How does a small helical protein hold a surface that is greasy in the middle and positively charged around it? That is the problem posed here by a DUF3227 domain-containing protein from a Thermoproteota archaeon. The site, mostly helical, offers leucines, isoleucines, a phenylalanine and a methionine, with arginines and lysines among them. A binder needs nonpolar side chains for the first group and acidic or polar ones for the second, each in the right place.

Target sequence (possibly one domain of the protein): MNEQEFHPDPEKLDFFLRQVVRPLGPGLMALMIRHLKKEFKDMNWIQVLLEHPSKFYELLSISLGGDERADLFIKMISAYLLTEFRVYFDAEELIASLRSGSKNYVKKFFMEVLKAMGEIRVVKL

Starting binder, a 64-residue minibinder: MLEKIKKIKKFFLSFRLDIVKIIEKEKESADEYDEEFKKFIEFFGEGYYSKKGIKQIEEEIEAL

The predicted pose of the binder on its target:
Amino acid sequence: MNEQEFHPDPEKLDFFLRQVVRPLGPGLMALMIRHLKKEFKDMNWIQVLLEHPSKFYELLSISLGGDERADLFIKMISAYLLTEFRVYFDAEELIASLRSGSKNYVKKFFMEVLKAMGEIRVVKL
Amino acid sequence: MLEKIKKIKKFFLSFRLDIVKIIEKEKESADEYDEEFKKFIEFFGEGYYSKKGIKQIEEEIEAL
């Protein structure tokens, strides 16, 4: 087993991302969780995002009232992460990855978030 | 100057308005299996996820 994949810690990612979305009010996460439970009741929302990115995007769009709102939400998260945590990701590329169901950029996004949280930081020697 | 700040605030309020509208509609279709969603709605008490709460947000947007 020489191929190393970072398995993101769902609890830490959940806590972090809940803090990021807090300015929109508590209703967004309540709606997302409700809709996710209807289809993926054995999976938390981090698992759905990683395993079913296009379905996650669909549910986000439903929860926000349309694709335009979902795209803008992702751009707001991008701006917040850059400003508060110096985390950069291309919001348009993340949107495209989610809409297309590609997992590659979603994993890259999570690695950048975990890096900001210090979970995958390696001490320089 | 102030116009840019008002535009941003309108944008956040419109986001919140859409979410509240969806919850107001969906709370009536919540079945007995949605205990967490029902408890979430009840936590905010009367008015917030209702036509009254929607009107309050709409008035706040109009005031900008």

Every structure and every verdict on binding below is computed; nothing has been measured. Each mutant is compared with the parent sequence, the best design so far, and replaces it only if predicted to bind better.

Take S14L and F37Y together. On the binder's first helix, Ser14 hydrogen-bonds to the target's Arg69; on its second, Phe37 packs against the target's Leu31 and Arg34. Is the interaction with the target likely to be reinforced by this pair?

Prediction: No, likely undermined. The model gives no reliable pose, so the new contacts are unknown. Leucine cannot replace serine's side-chain hydrogen bond, which may contribute, but the two mutations are not separated.

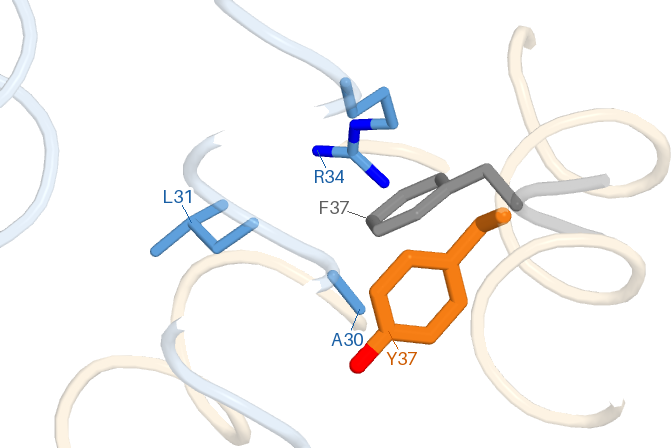
Close-up of F37Y, with the old side chain gray, the new one orange and the target's Ala30, Leu31 and Arg34 blue. Throughout, dashed lines are the polar contacts of just the one model drawn; a bond that most other predictions lack is treated as absent in the text.

Now F11A and D34R. Phe11, on helix 1, packs against the target's Leu72 and Met76. Asp34, in a loop, forms a salt bridge with the target's Arg34. Does this pair leave binding unchanged?

Prediction: No, binding goes down. Again no trustworthy pose emerges. One mutation removes a large nonpolar side chain and the other sets arginine near arginine, so lost packing and charge repulsion are both plausible causes.

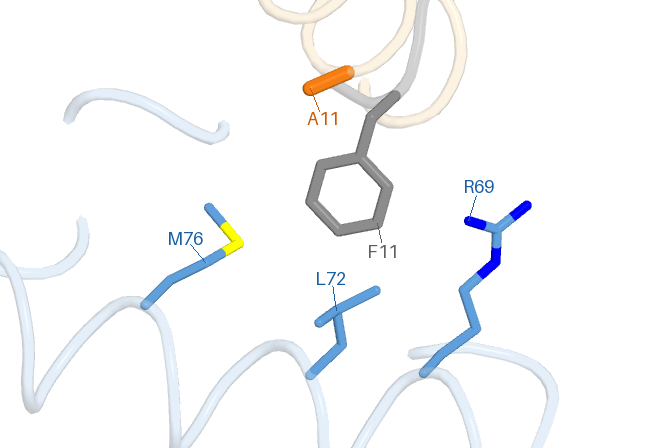
Close-up of F11A, laid onto the earlier design's pose, with the target's Arg69, Leu72 and Met76.

Next, I23A and E36D. Ile23, on helix 1, packs against the target's Gly27 and Leu31; Glu36, on helix 2, forms a salt bridge with the target's Lys37. Would this mutant be preferred over the parent sequence?

Prediction: No, the parent binds better. The new interface cannot be read with confidence. Alanine offers less nonpolar surface, and aspartate keeps the charge on a shorter side chain; either change could matter.

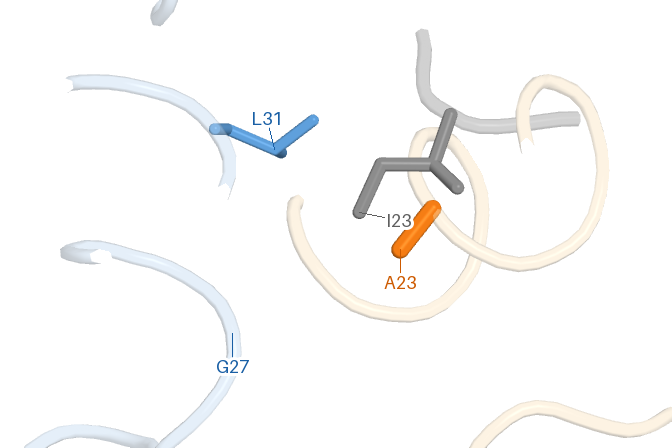
Close-up of I23A, with the target's Gly27 and Leu31.

What about I19M and I23N, both on helix 1? Ile19 packs against the target's Gly27, Leu28 and Leu64, and Ile23 against Gly27 and Leu31. Is the interaction likely to be reinforced?

Prediction: No, likely undermined. No dependable pose is available. Asparagine puts a polar group where the parent has a nonpolar one, a likely cost, though I19M may share the blame.

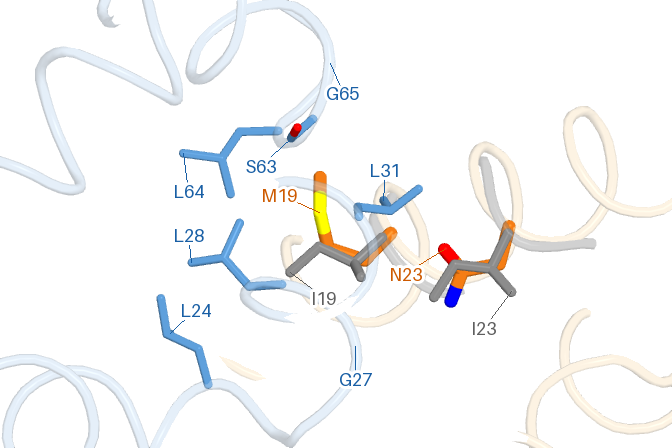
Close-up of I19M and I23N, laid onto the earlier design's pose, with the target's Leu24, Gly27, Leu28, Leu31, Ser63, Leu64 and Gly65.

Return to the loop with D34E alone. Asp34 packs against the target's Arg34 and forms a salt bridge with it. Does D34E leave binding unchanged?

Prediction: Yes, about unchanged, and the parent sequence stays. Glu34 keeps both the packing and the salt bridge, presumably because the negative charge is retained.

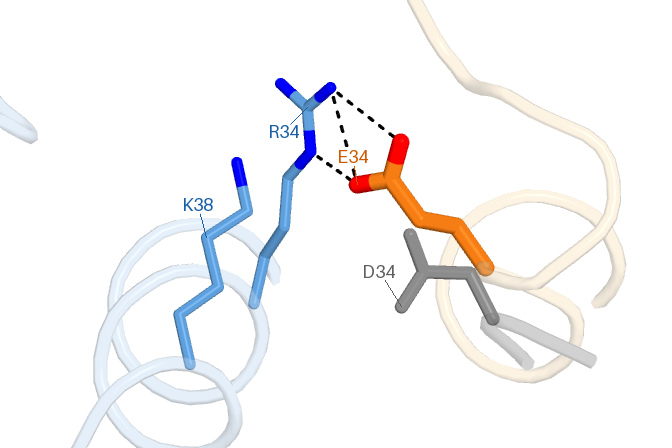
Close-up of D34E, with the target's Arg34 and Lys38.

Consider F37M and F40Y on helix 2. Phe37 touches the target's Leu31 and Arg34; Phe40 packs against its Pro26, Gly27 and Ala30. Would this mutant be preferred over the parent sequence?

Prediction: No, the parent binds better. The replacements' contacts cannot be assigned. Methionine loses the aromatic ring and tyrosine adds a polar hydroxyl, but which matters more is unresolved.

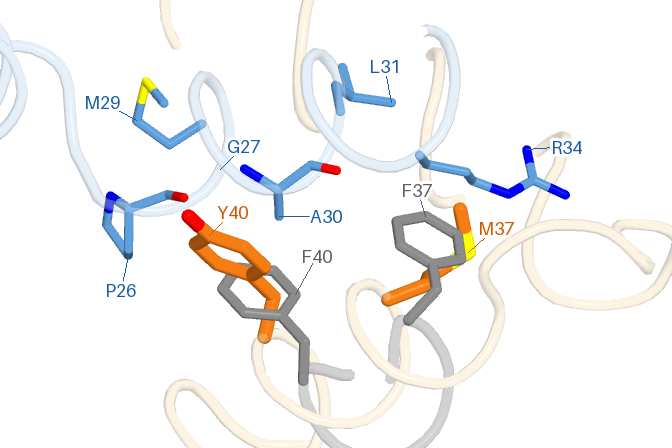
Close-up of F40Y and F37M, laid onto the earlier design's pose, with the target's Pro26, Gly27, Met29, Ala30, Leu31 and Arg34.

Then comes I22V, on helix 1. Ile22 packs against the target's Leu31 and Leu64. Is the interaction likely to be reinforced by trimming it slightly?

Prediction: Yes, likely reinforced; I22V enters the parent sequence. Val22 keeps Leu31 and exchanges Leu64 for Ser63. Elsewhere, the binder's Asp34 gains a salt bridge with the target's Lys38, while Phe11 loses Leu72. The added charge pairing may help.

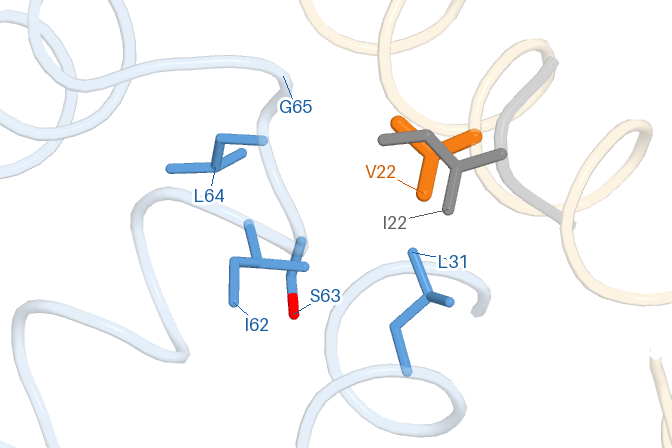
Close-up of I22V, with the target's Leu31, Ile62, Ser63, Leu64 and Gly65.

Try F15L, also on helix 1. Phe15 reaches the target's Leu24, Leu64, Arg69, Leu72 and Phe73. Does F15L leave binding unchanged?

Prediction: No, binding goes down. Leu15 keeps only Leu24, although the binder's Asp34 now also packs against the target's Arg34. The smaller, non-aromatic side chain probably covers too little of the nonpolar surface.

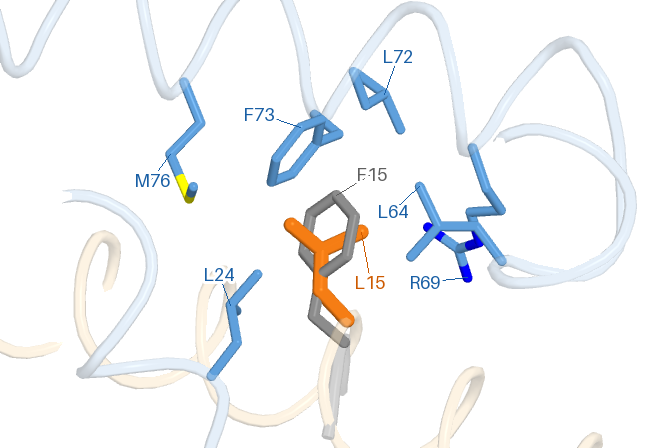
Close-up of F15L, with the target's Leu24, Leu64, Arg69, Leu72, Phe73 and Met76.

Does the same hold for F12I, on the same helix? Phe12 packs against the target's Pro23, Leu24 and Met76. Would the F12I mutant be preferred over the parent sequence?

Prediction: No; neither is clearly better, and the parent stays. Ile12 keeps only Pro23, and the binder's Asp34 loses its salt bridge with the target's Lys38. These losses would suggest a weaker binder, so the contacts don't explain the tie.

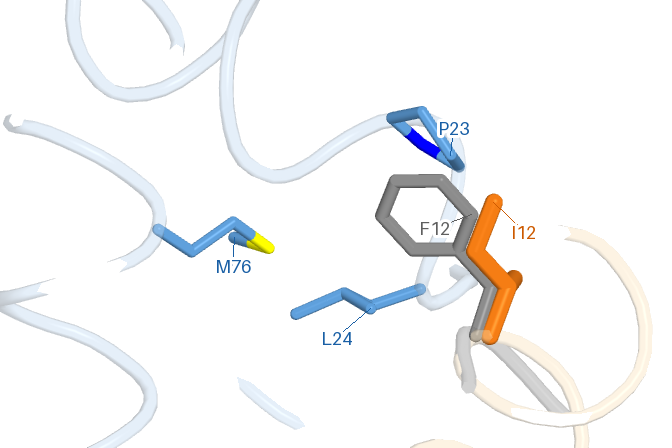
Close-up of F12I, with the target's Pro23, Leu24 and Met76.

Now S14D and E36V. In the current parent, Ser14 makes only slight contact with the target's Arg69, while Glu36 holds its salt bridge with the target's Lys37. Is the interaction likely to be reinforced?

Prediction: No, likely undermined, and by a wide margin. The pose is too uncertain to interpret. Valine cannot form the salt bridge to Lys37, a plausible cost, but the pair leaves S14D's share unknown.

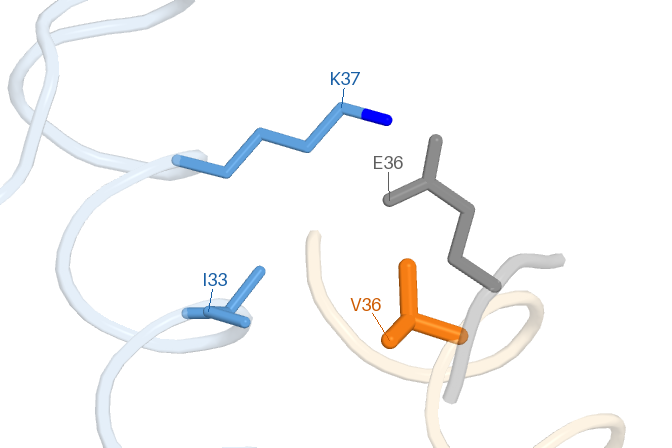
Close-up of E36V, laid onto the earlier design's pose, with the target's Ile33 and Lys37.

Next, F37Q and Y49I. Phe37 packs against the target's Leu31 and Arg34; Tyr49, in a loop, just grazes its Pro26 and Gly27. Does this pair leave binding unchanged?

Prediction: No, binding goes down sharply. No new contacts can be stated with confidence. Glutamine swaps an aromatic side chain for a polar one beside Leu31, a likely handicap, though Y49I is not ruled out.

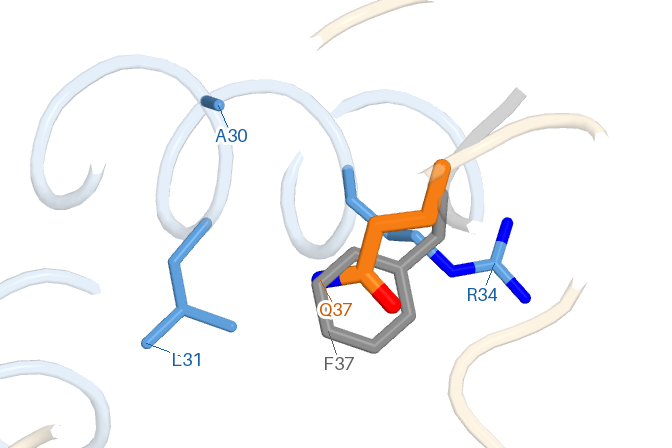
Close-up of F37Q, with the target's Ala30, Leu31 and Arg34.

How much can one carbon matter? In E26D, on helix 1, Glu26 begins with a salt bridge to the target's Arg34, plus a hydrogen bond to and packing against its His35. Would the E26D mutant be preferred over the parent sequence?

Prediction: No, the parent binds far better. The mutant's pose is unreliable, but this mutation stands alone, so the loss belongs to it. Aspartate keeps the charge; its shorter reach is the likely problem.

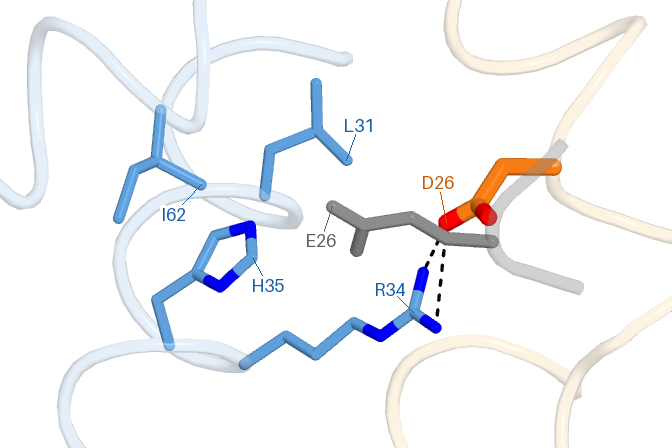
Close-up of E26D, with the target's Leu31, Arg34, His35 and Ile62.

Suppose the length stays and the charge goes: E26Q, joined by F12Y. Glu26 makes the contacts just described, and Phe12 packs against the target's Pro23, Leu24 and Met76. Is the interaction likely to be reinforced?

Prediction: No, likely undermined. Tyr12 keeps all three of its contacts, and the binder's Phe15 gains Met76. Gln26 hydrogen-bonds to Arg34 and His35 but has no charge for a salt bridge, the likelier weakness, though the mutations came together.

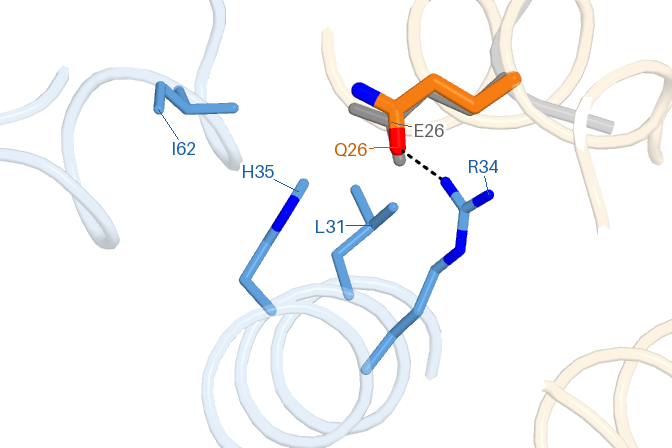
Close-up of E26Q, with the target's Leu31, Arg34, His35 and Ile62.

Would extra negative charge help? S29E changes a helix 1 serine that lies at the edge of contact with the target's Arg34. Does S29E leave binding unchanged?

Prediction: Yes, about unchanged, so the parent stays. Glu29 still makes only marginal contact with Arg34, which may be why its charge adds little. The backbone of the binder's Ser14 gains a hydrogen bond to the target's Arg69.

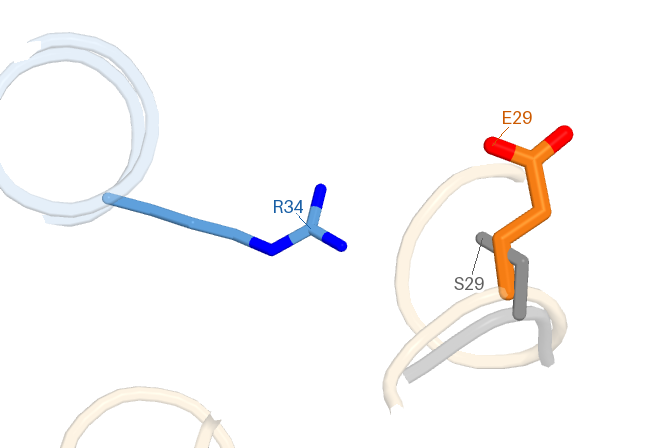
Close-up of S29E, with the target's Arg34.

Now D18A and E60Q. Asp18, on helix 1, forms a salt bridge with the target's Arg69; Glu60, on helix 3, has no steady contact with the target. Would this mutant be preferred over the parent sequence?

Prediction: Yes, it binds better, and both mutations are carried forward. Ala18 still packs against Arg69 but has lost the salt bridge, and Gln60 remains out of contact. The contacts don't explain the gain, and neither mutation can claim it.

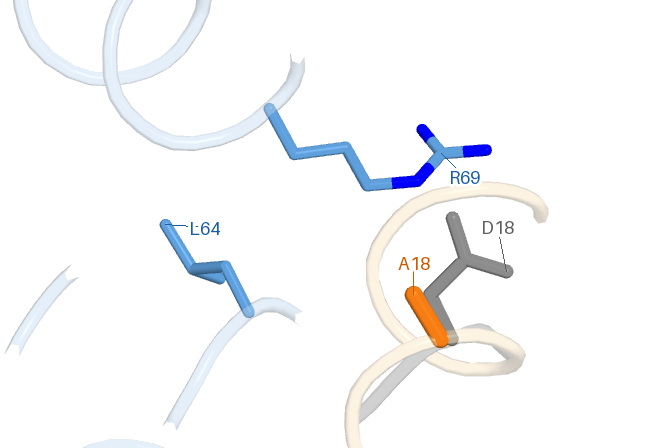
Close-up of D18A, with the target's Leu64 and Arg69.

Consider I23V and F44A. Ile23, on helix 1, packs against the target's Gly27 and Leu31; Phe44, on helix 2, packs against its Pro26. Is the interaction likely to be reinforced?

Prediction: Yes, likely reinforced; both mutations join the parent sequence. Val23 keeps Leu31 but not Gly27, and Ala44 has no steady contact. Fewer contacts cannot account for a gain, so the reason stays open.

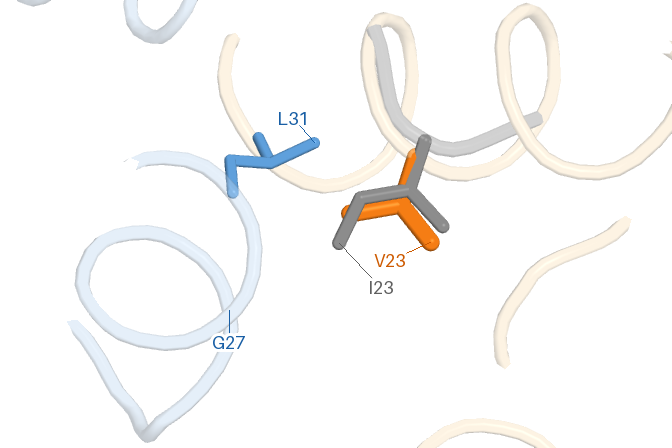
Close-up of I23V, with the target's Gly27 and Leu31.

Finally F12I returns, this time with M1S. Met1, at the flexible start of the chain, has no steady target contact; Phe12 now packs against the target's Pro23 and Leu24. Does this pair leave binding unchanged?

Prediction: No, binding goes up, and both mutations are kept. Ile12 holds Pro23 and Leu24, so isoleucine's nonpolar surface seems sufficient here. F12I alone made no clear difference in an earlier parent; whether M1S or the changed background accounts for the gain is unknown.

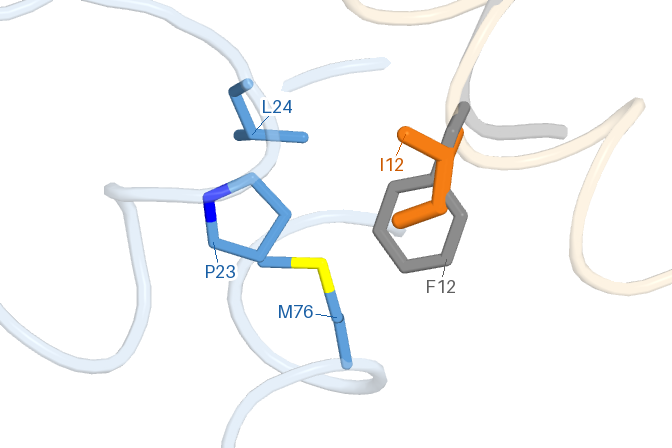
Close-up of F12I, with the target's Pro23, Leu24 and Met76.

This last mutant is the overall best, predicted to rank far above the starting design. It carries M1S, F12I, D18A, I22V, I23V, F44A and E60Q.

Final binder: SLEKIKKIKKFILSFRLAIVKVVEKEKESADEYDEEFKKFIEFAGEGYYSKKGIKQIEEQIEAL

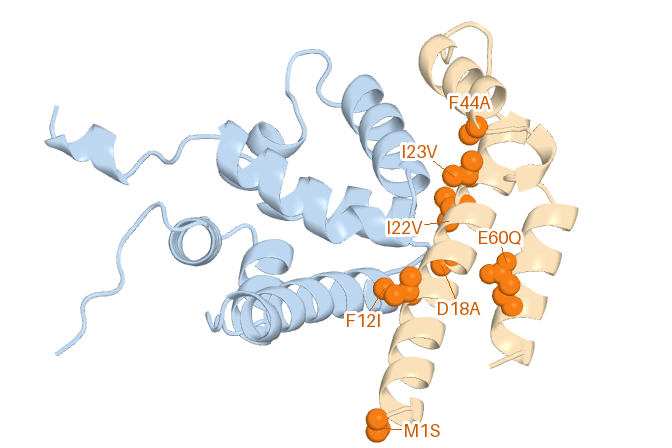
The whole final complex, target pale blue and binder pale orange, with the side chains that differ from the start as orange spheres.

So what does this target want from a binder? The predictions favor a nonpolar stripe along helix 1. Phe15 should stay large and aromatic, since leucine alone costs binding. Position 12 accepts isoleucine, and position 22 favors valine. Valine at 23 belongs to an improved pair, whereas alanine and asparagine appear in weakened ones. On helix 2, Phe37 and Phe40 are best left alone: every replacement tried falls in a losing pair, so the advice is cautious.

Around that stripe, the predictions favor well-placed acids. Glu26 needs its length, and probably its charge, to serve the target's Arg34 and His35. Position 34 accepts aspartate or glutamate facing Arg34; arginine there is suspect. Glu36 opposite Lys37 looks worth keeping, though its replacements were never tested alone. Yet more charge is not automatically better: S29E adds nothing clear, and the pair containing D18A improves despite losing a salt bridge. Avoid shortening Glu26, shrinking Phe15, or placing polar groups against the target's leucines.